# Editing a helical minibinder against a bacterial DUF86 protein

The surface this minibinder covered, on a bacterial DUF86 domain-containing protein, was built from helices and a connecting loop. It combined exposed hydrophobic side chains with a scattering of mostly acidic groups. The binder laid its first two helices and the loop between them across this surface.

Target sequence: MTRAVPLLLGELLEATDLIAQYTAELNFDDFAANIEKQDAVVRRLAVIGEAVKGLPEPFRAQYPEVPWRSIAGARDILVHEYFRVDLELAWEMVQTELPELARQVRRIMTAEGLASGGAL

Starting binder: VSEEVREEIFEVVQELIRAEAALRKKLGLGFAGWPERKTRMREKQRRLMELAEAGDLEGFERLKEEVRRRARELRRAAAAR

A model of the two together, with the target as the first chain:
């Protein structure tokens, strides 16, 4: 069953915005000491992964510069045990990769005409 | 293995992670290769811990220096871009 692309991209963007909000004004040491923030980030990463998995393959193939498979597995960084090495990698994701992904998705939505009111 | 050694191991691997992150940002790699990155960083931490637990001080110091040397190489590469 194919889900609507605009809804899935919107869910992805919302999850990235929430992660940014959860981690605002933190440094790594703050994040590493706060299991509630760690759990919240993991939850939002799972939402991002599910949104990507729901995107039709032809749509993903139009944007091969986006590493969709890696994004779909992003929550696996923080799956079961939060070793400090894993937290450092997750922190890089939060500070760099997720903001860049959000910019890429916004540009895709503009290119597809979805942000202008494209309901489907 | 003492808490001091555990912290030292983390700091060495953290230095590598951050050096690699700086280069990756310059290259615009995003999420590319992330599962393999996790595996590599976890293996370095595991290997350092194993050497420390075995009392292999020479091996521990060699691997620690290898990791730090790699981090310096990555930082130089990032600065050159």
């Amino acid at each position: 069953m194919t889900r609507a692309v605009p809804l899935l991209l919107g869910e992805l963007l919302e999850a990235t915005d929430l992660i940014a909000q959860y981690t605002a004004e933190l440094n790594f040491d703050d994040f590493a000491a706060n299991i509630e923030k760690q759990d919240a980030v993991v939850r939002r990463l799972a939402v991002i992964g599910e949104a990507v998995k729901g995107l039709p393959e032809p749509f993903r193939a139009q944007y091969p510069e986006v590493p969709w498979r890696s994004i779909a597995g992003a929550r696996d960084i923080l799956v079961h045990e939060y070793f400090r090495v894993d937290l450092e990698l997750a922190w890089e994701m939060v500070q760099t990769e997720l903001p860049e992904l959000a910019r890429q998705v916004r540009r895709i939505m503009t290119a597809e005409g979805l942000a202008s009111g494209g309901a489907l | 293995v003492s808490e001091e050694v555990r912290e030292e191991i983390f700091e060495v691997v953290q230095e590598l992670i951050r050096a690699e992150a700086a280069l990756r940002k310059k290259l615009g790699l995003g999420f590319a290769g992330w599962p393999e990155r996790k595996t590599r960083m976890r293996e370095k931490q595991r290997r350092l811990m194993e050497l420390a637990e075995a009392g292999d001080l020479e091996g521990f110091e060699r691997l620690k220096e290898e990791v730090r040397r790699r981090a310096r190489e990555l930082r130089r590469a990032a600065a050159a871009r």

All structures here were modelled, and every effect on binding came from computation rather than experiment. Edits always refer to the binder, and each variant was built on and compared with the incumbent, the best design so far.

## Q14R

Q14, on the binder's first helix, packed against target E88 and hydrogen-bonded to it. Arginine reduced predicted binding. It kept the packing but lost the hydrogen bond and came near the like charge of target R84, either of which may have contributed.

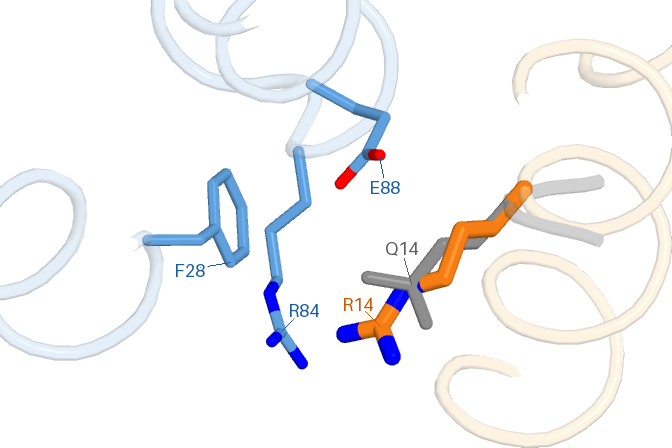
Q14R beside target F28, R84 and E88, with the old side chain gray, the new one orange and target residues blue. Here and below, any dashes link polar atoms that lie close in one sampled model; the description keeps to bonds found in a majority of the models.

## A21I

Farther along that helix, A21 rested against target E92. The isoleucine variant underperformed badly in silico. It could not be placed on the target with confidence, perhaps because there was no room for a larger side chain.

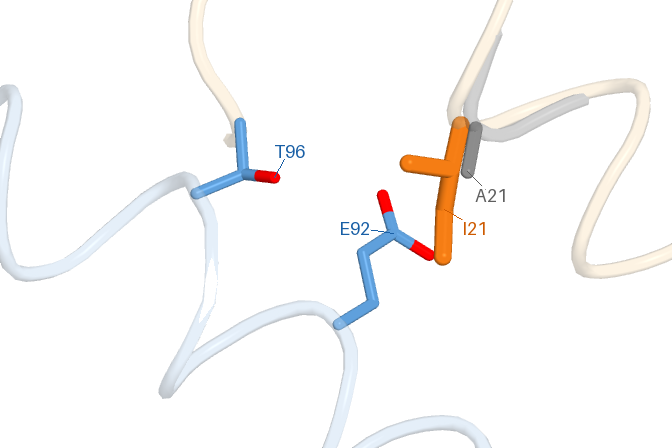
A21I, laid onto the incumbent's pose, near target E92 and T96.

## P35D

P35, early in the second helix, only grazed target S70. Aspartate improved predicted binding, and this variant became the incumbent. D35 packed against S70 and hydrogen-bonded to it, while binder R24 and R37 gained salt bridges to target E97, although other contacts were lost. A polar partner for serine, or the removal of a helical proline, could explain the gain.

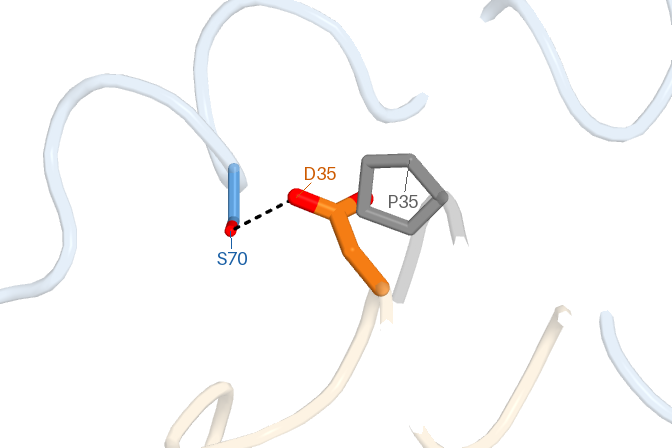
P35D next to target S70.

## Q45Y and R70A

Q45, on the second helix, lay against target F83 and V85; R70, on the third, made no lasting contact. The pair was computed to be favorable and was carried forward. Y45 packed on V85, and binder K38 and R42 gained hydrogen bonds to the backbone of target D76, while D35 lost its bond to S70. An aromatic ring plausibly suited the valine, but neither edit was tested alone.

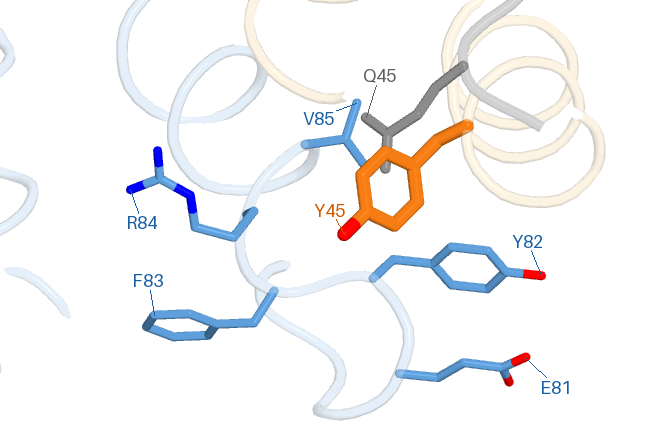
Q45Y among target E81, Y82, F83, R84 and V85.

## Q14R, R37K and K38L

Q14 still bonded to target E88. On the second helix, R37 bridged target E92 and E97, and K38 held the D76 backbone while packing on L89. Predicted binding fell sharply. R14 paired with E88 but sat near R84, K37 kept only the E92 bridge, and L38 packed on target I77. Leucine cannot donate a side-chain hydrogen bond, which was one possible cost.

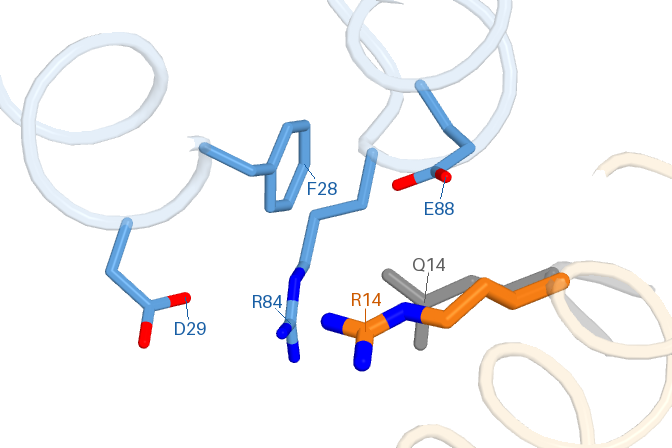
Q14R with target F28, D29, R84 and E88.

## V13L, R37K and K38L

Here the edits at R37 and K38, the partners of target E92, E97 and D76, came with one at V13, which skimmed target V85. The combination was computed to be strongly unfavorable. L13 got no better hold, K37 made no salt bridge, and L38 merely packed on D76 and I77. Lost polar contacts were a likely cause.

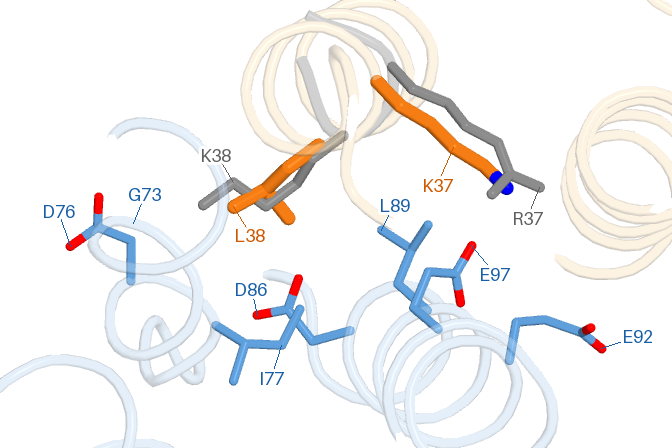
K38L and R37K facing target D76, I77, L89, E92 and E97.

## Q14R and K38L

This variant replaced the hydrogen-bond partners of target E88 and the D76 backbone, leaving R37 alone. It too fell far short in silico. R14 packed on E88 and L38 on target I77 and L89, but both bonds were gone, as was binder R42's bond to D76. Packing apparently did not compensate.

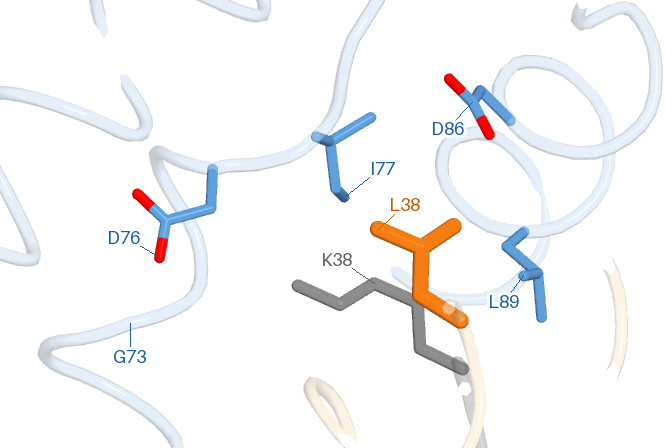
K38L near target D76, I77 and L89.

## Q14R and F31W

F31, in the binder's loop, sat in a largely hydrophobic pocket of target I71, A74, M93, E97, L98 and L101. Editing it along with Q14, the partner of E88, greatly reduced predicted binding. R14 formed a salt bridge with E88, while W31 reached target P67 and S70 and lost L101. The larger ring may have seated poorly.

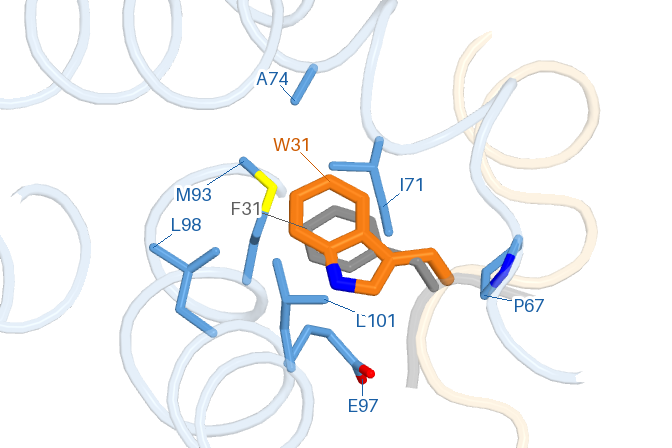
F31W amid target P67, I71, A74, M93, E97, L98 and L101.

## Q14R, K44L and E73A

Of these binder residues, only Q14 steadily touched the target, at E88. Predicted binding was essentially unchanged, and the incumbent stayed. R14 made a salt bridge with E88, with no close approach to R84, and L44 and A73 stayed clear of the target. Either this arrangement was tolerable or the other edits offset its cost.

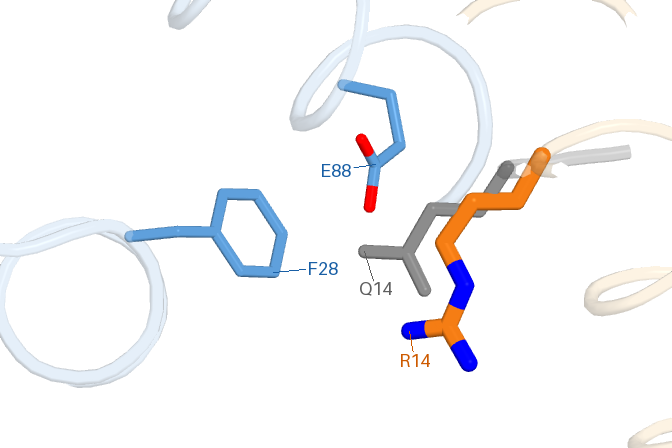
Q14R beside target F28 and E88.

## G33Q, W34L and R42H

Loop residue G33 brushed target S70, W34 covered L89, M93 and E97, and R42 engaged D76, Y82 and D86. The variant underperformed by a wide margin in silico. Q33 added little, L34 shifted to target A74 and I77, and H42 kept just a hydrogen bond to D86. Both the lost aromatic cover and the lost charge probably mattered.

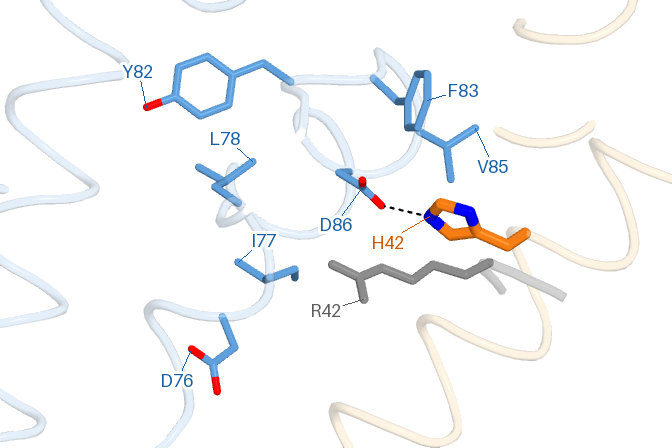
R42H near target D76, Y82 and D86.

## V13L, R37K and A77R

V13 lightly touched target V85, R37 paired with E92 and E97, and A77 on the third helix had no steady partner. Together the edits reduced predicted binding. L13 now packed on V85 and R77 found no partner, while K37 lay on target L89 without a salt bridge. Binder K38 also lost its bond to D76, so the polar losses may have outweighed the packing.

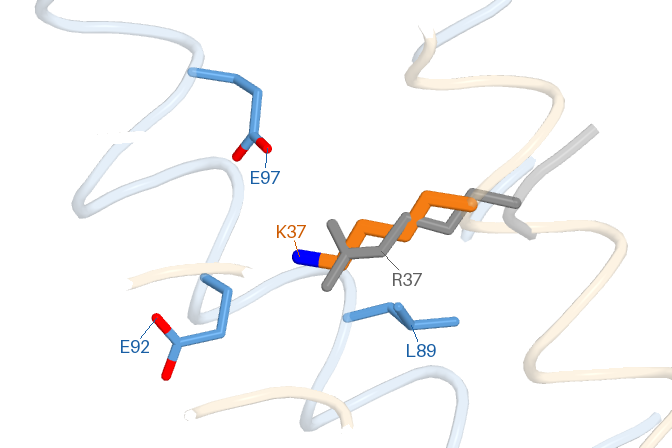
R37K with target L89, E92 and E97.

## I17M, A21V and R46Q

I17 packed on target E88 and L89, A21 on E92, and R46 scarcely met Y82. These edits were computed to be highly unfavorable. No reliable binding position emerged, echoing A21I and suggesting crowding at binder position 21, though the other edits could have contributed.

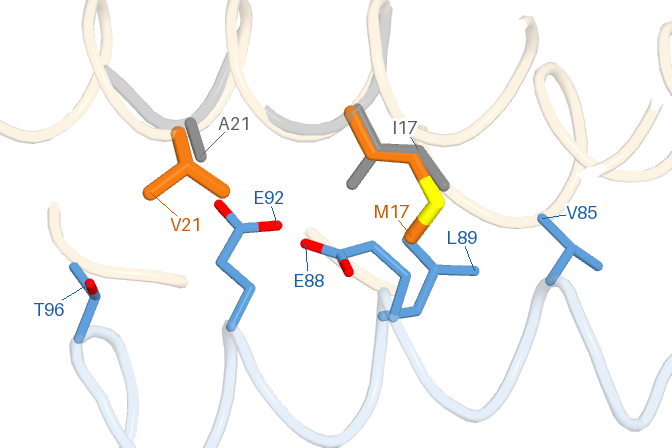
I17M and A21V, laid onto the incumbent's pose, near target E88, L89 and E92.

## R37K, K44L and M49R

R37 bridged target E92 and E97, whereas K44 and M49, later in the same helix, had no steady contact. This variant outperformed the incumbent in silico and replaced it. K37 kept the E92 bridge, binder R24 took up E97, and L44 remained off the interface. R49 reached target E81 with both a salt bridge and a backbone hydrogen bond, an attractive explanation that no single edit tested.

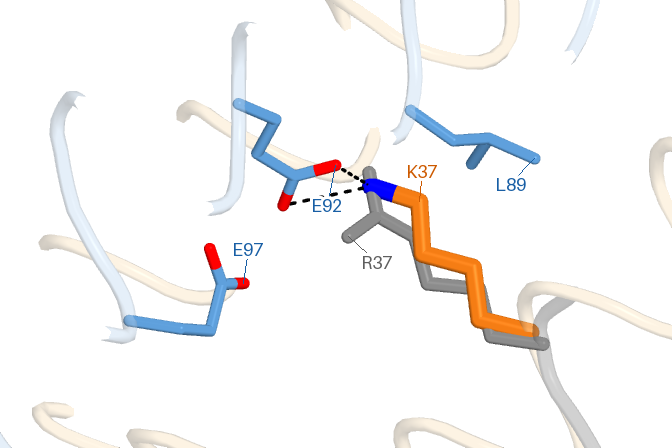
R37K opposite target L89, E92 and E97.

## A21N

In the new incumbent, A21 still sat against target E92. Asparagine reduced predicted binding drastically. N21 packed on E92 without gaining a hydrogen bond. As with isoleucine and valine, extra bulk may have been the trouble, and all three also favor a helix less than alanine does.

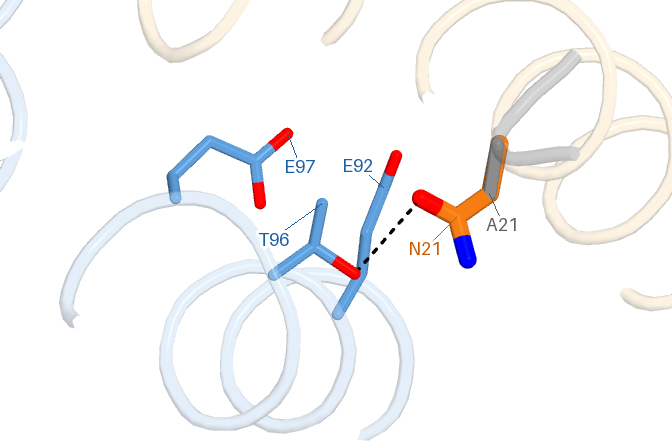
A21N near target E92, T96 and E97.

## F31W, R42Y and Y45I

F31 filled its pocket, R42 formed salt bridges with target D76 and D86, and Y45 lay on R84 and V85. The computed effect was strongly unfavorable. W31 again spread toward target P67 and S70, this time losing A74, and I45 packed on Y82 and V85. Y42 touched target H80 and hydrogen-bonded to D86, but a neutral ring presumably served this acidic patch less well.

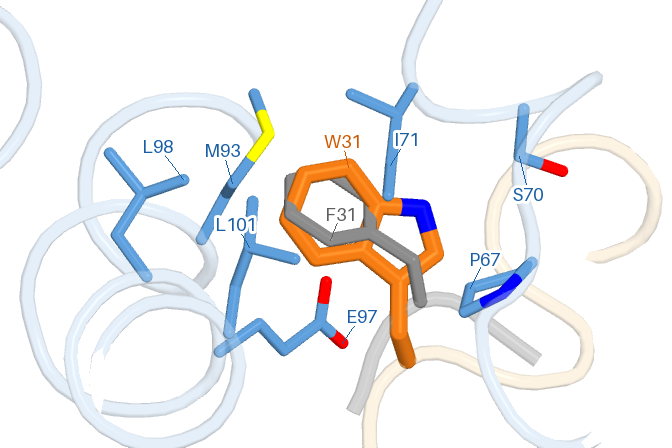
F31W among target P67, S70, I71, M93, E97, L98 and L101.

## F31Y and Y45H

These edits swapped the rings in the target's pocket and over its R84 and V85. Predicted binding was much reduced. Y31 gained target P67 and a backbone hydrogen bond with E97 but lost A74, M93 and L98, while H45 packed on F83 and V85. The pocket may have disfavored a hydroxyl, though H45 could share the blame.

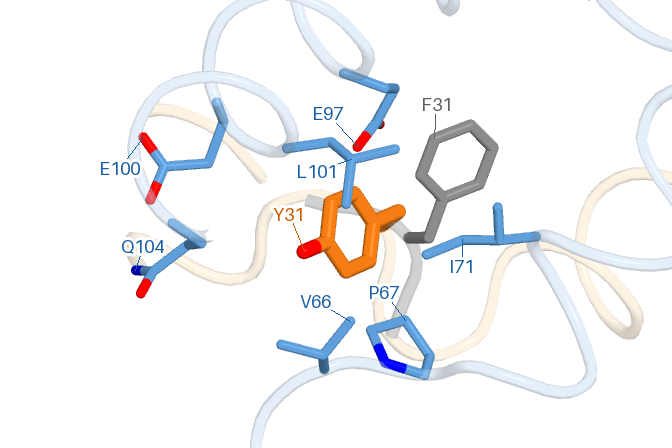
F31Y with target P67, I71, E97 and L101.

## F10H and R42H

F10, on the first helix, packed on target F28, R84 and V85, and R42 paired with D76 and D86. The double histidine variant underperformed in silico. H10 hydrogen-bonded to R84 but left F28 and V85; H42 kept Y82 and bonded to D86 without any salt bridge. Histidine seemingly replaced neither the hydrophobic ring nor the full charge.

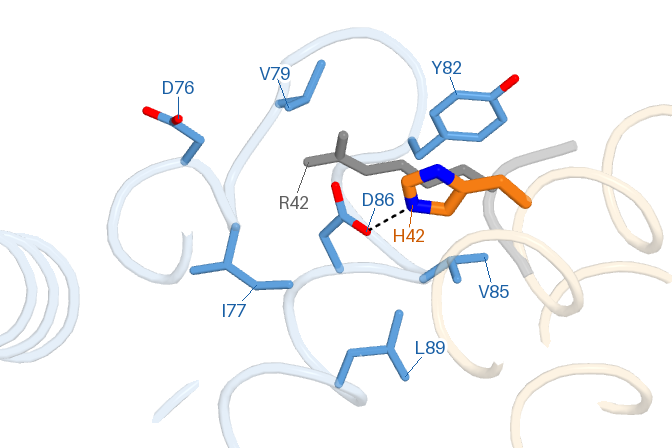
R42H beside target D76, Y82 and D86.

## K38L

K38 by now held target D76 through both a backbone hydrogen bond and a salt bridge, and packed on L89. Leucine alone greatly reduced predicted binding. L38 touched only target I77, and binder R42 lost its own bridge to D76. This isolated the edit shared by several earlier poor variants and suggested that the lysine anchored the binder to the target's loop.

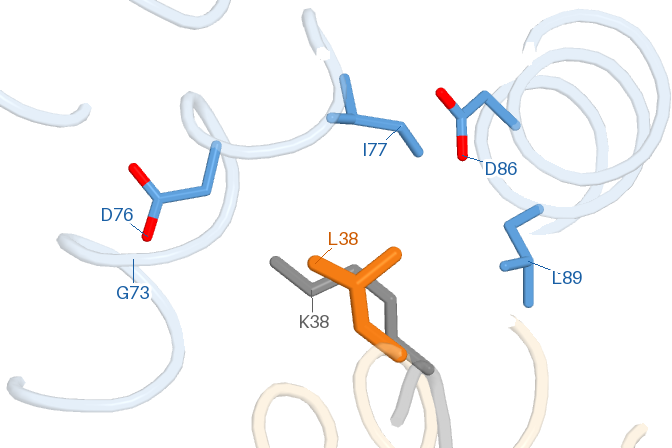
K38L near target D76, I77, D86 and L89.

## What the target wants from a binder

The best design carried P35D, R37K, K44L, Q45Y, M49R and R70A. It had a confidently modelled interface and greatly improved predicted binding over the start.

Final binder: VSEEVREEIFEVVQELIRAEAALRKKLGLGFAGWDEKKTRMRELYRRLRELAEAGDLEGFERLKEEVRRAARELRRAAAAR

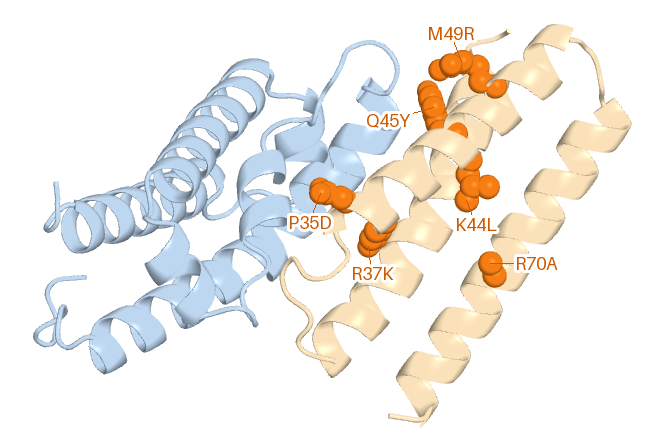
The final complex, with the target pale blue, the binder pale orange and the side chains that differ from the start as orange spheres.

The predictions favored a hydrophobic center edged with positive charge. Binder F31 filled the pocket around target I71, M93 and L98; W34, I17 and M41 covered target L89; and F10 and Y45 lay on target V85. Binder K38 and R42 held target D76, with R42 also reaching D86, while binder R24, K37 and R49 paired with target E97, E92 and E81.

Single edits gave the firmest guidance on the binder: keep alanine at 21 and lysine at 38, and prefer aspartate to proline at 35 and glutamine to arginine at 14. Combined edits argued more tentatively against enlarging or hydroxylating F31, shrinking W34, making F10 polar or removing the charge of R42. Added contacts were no guarantee of better predicted binding, particularly when they displaced a polar link to the target's loop.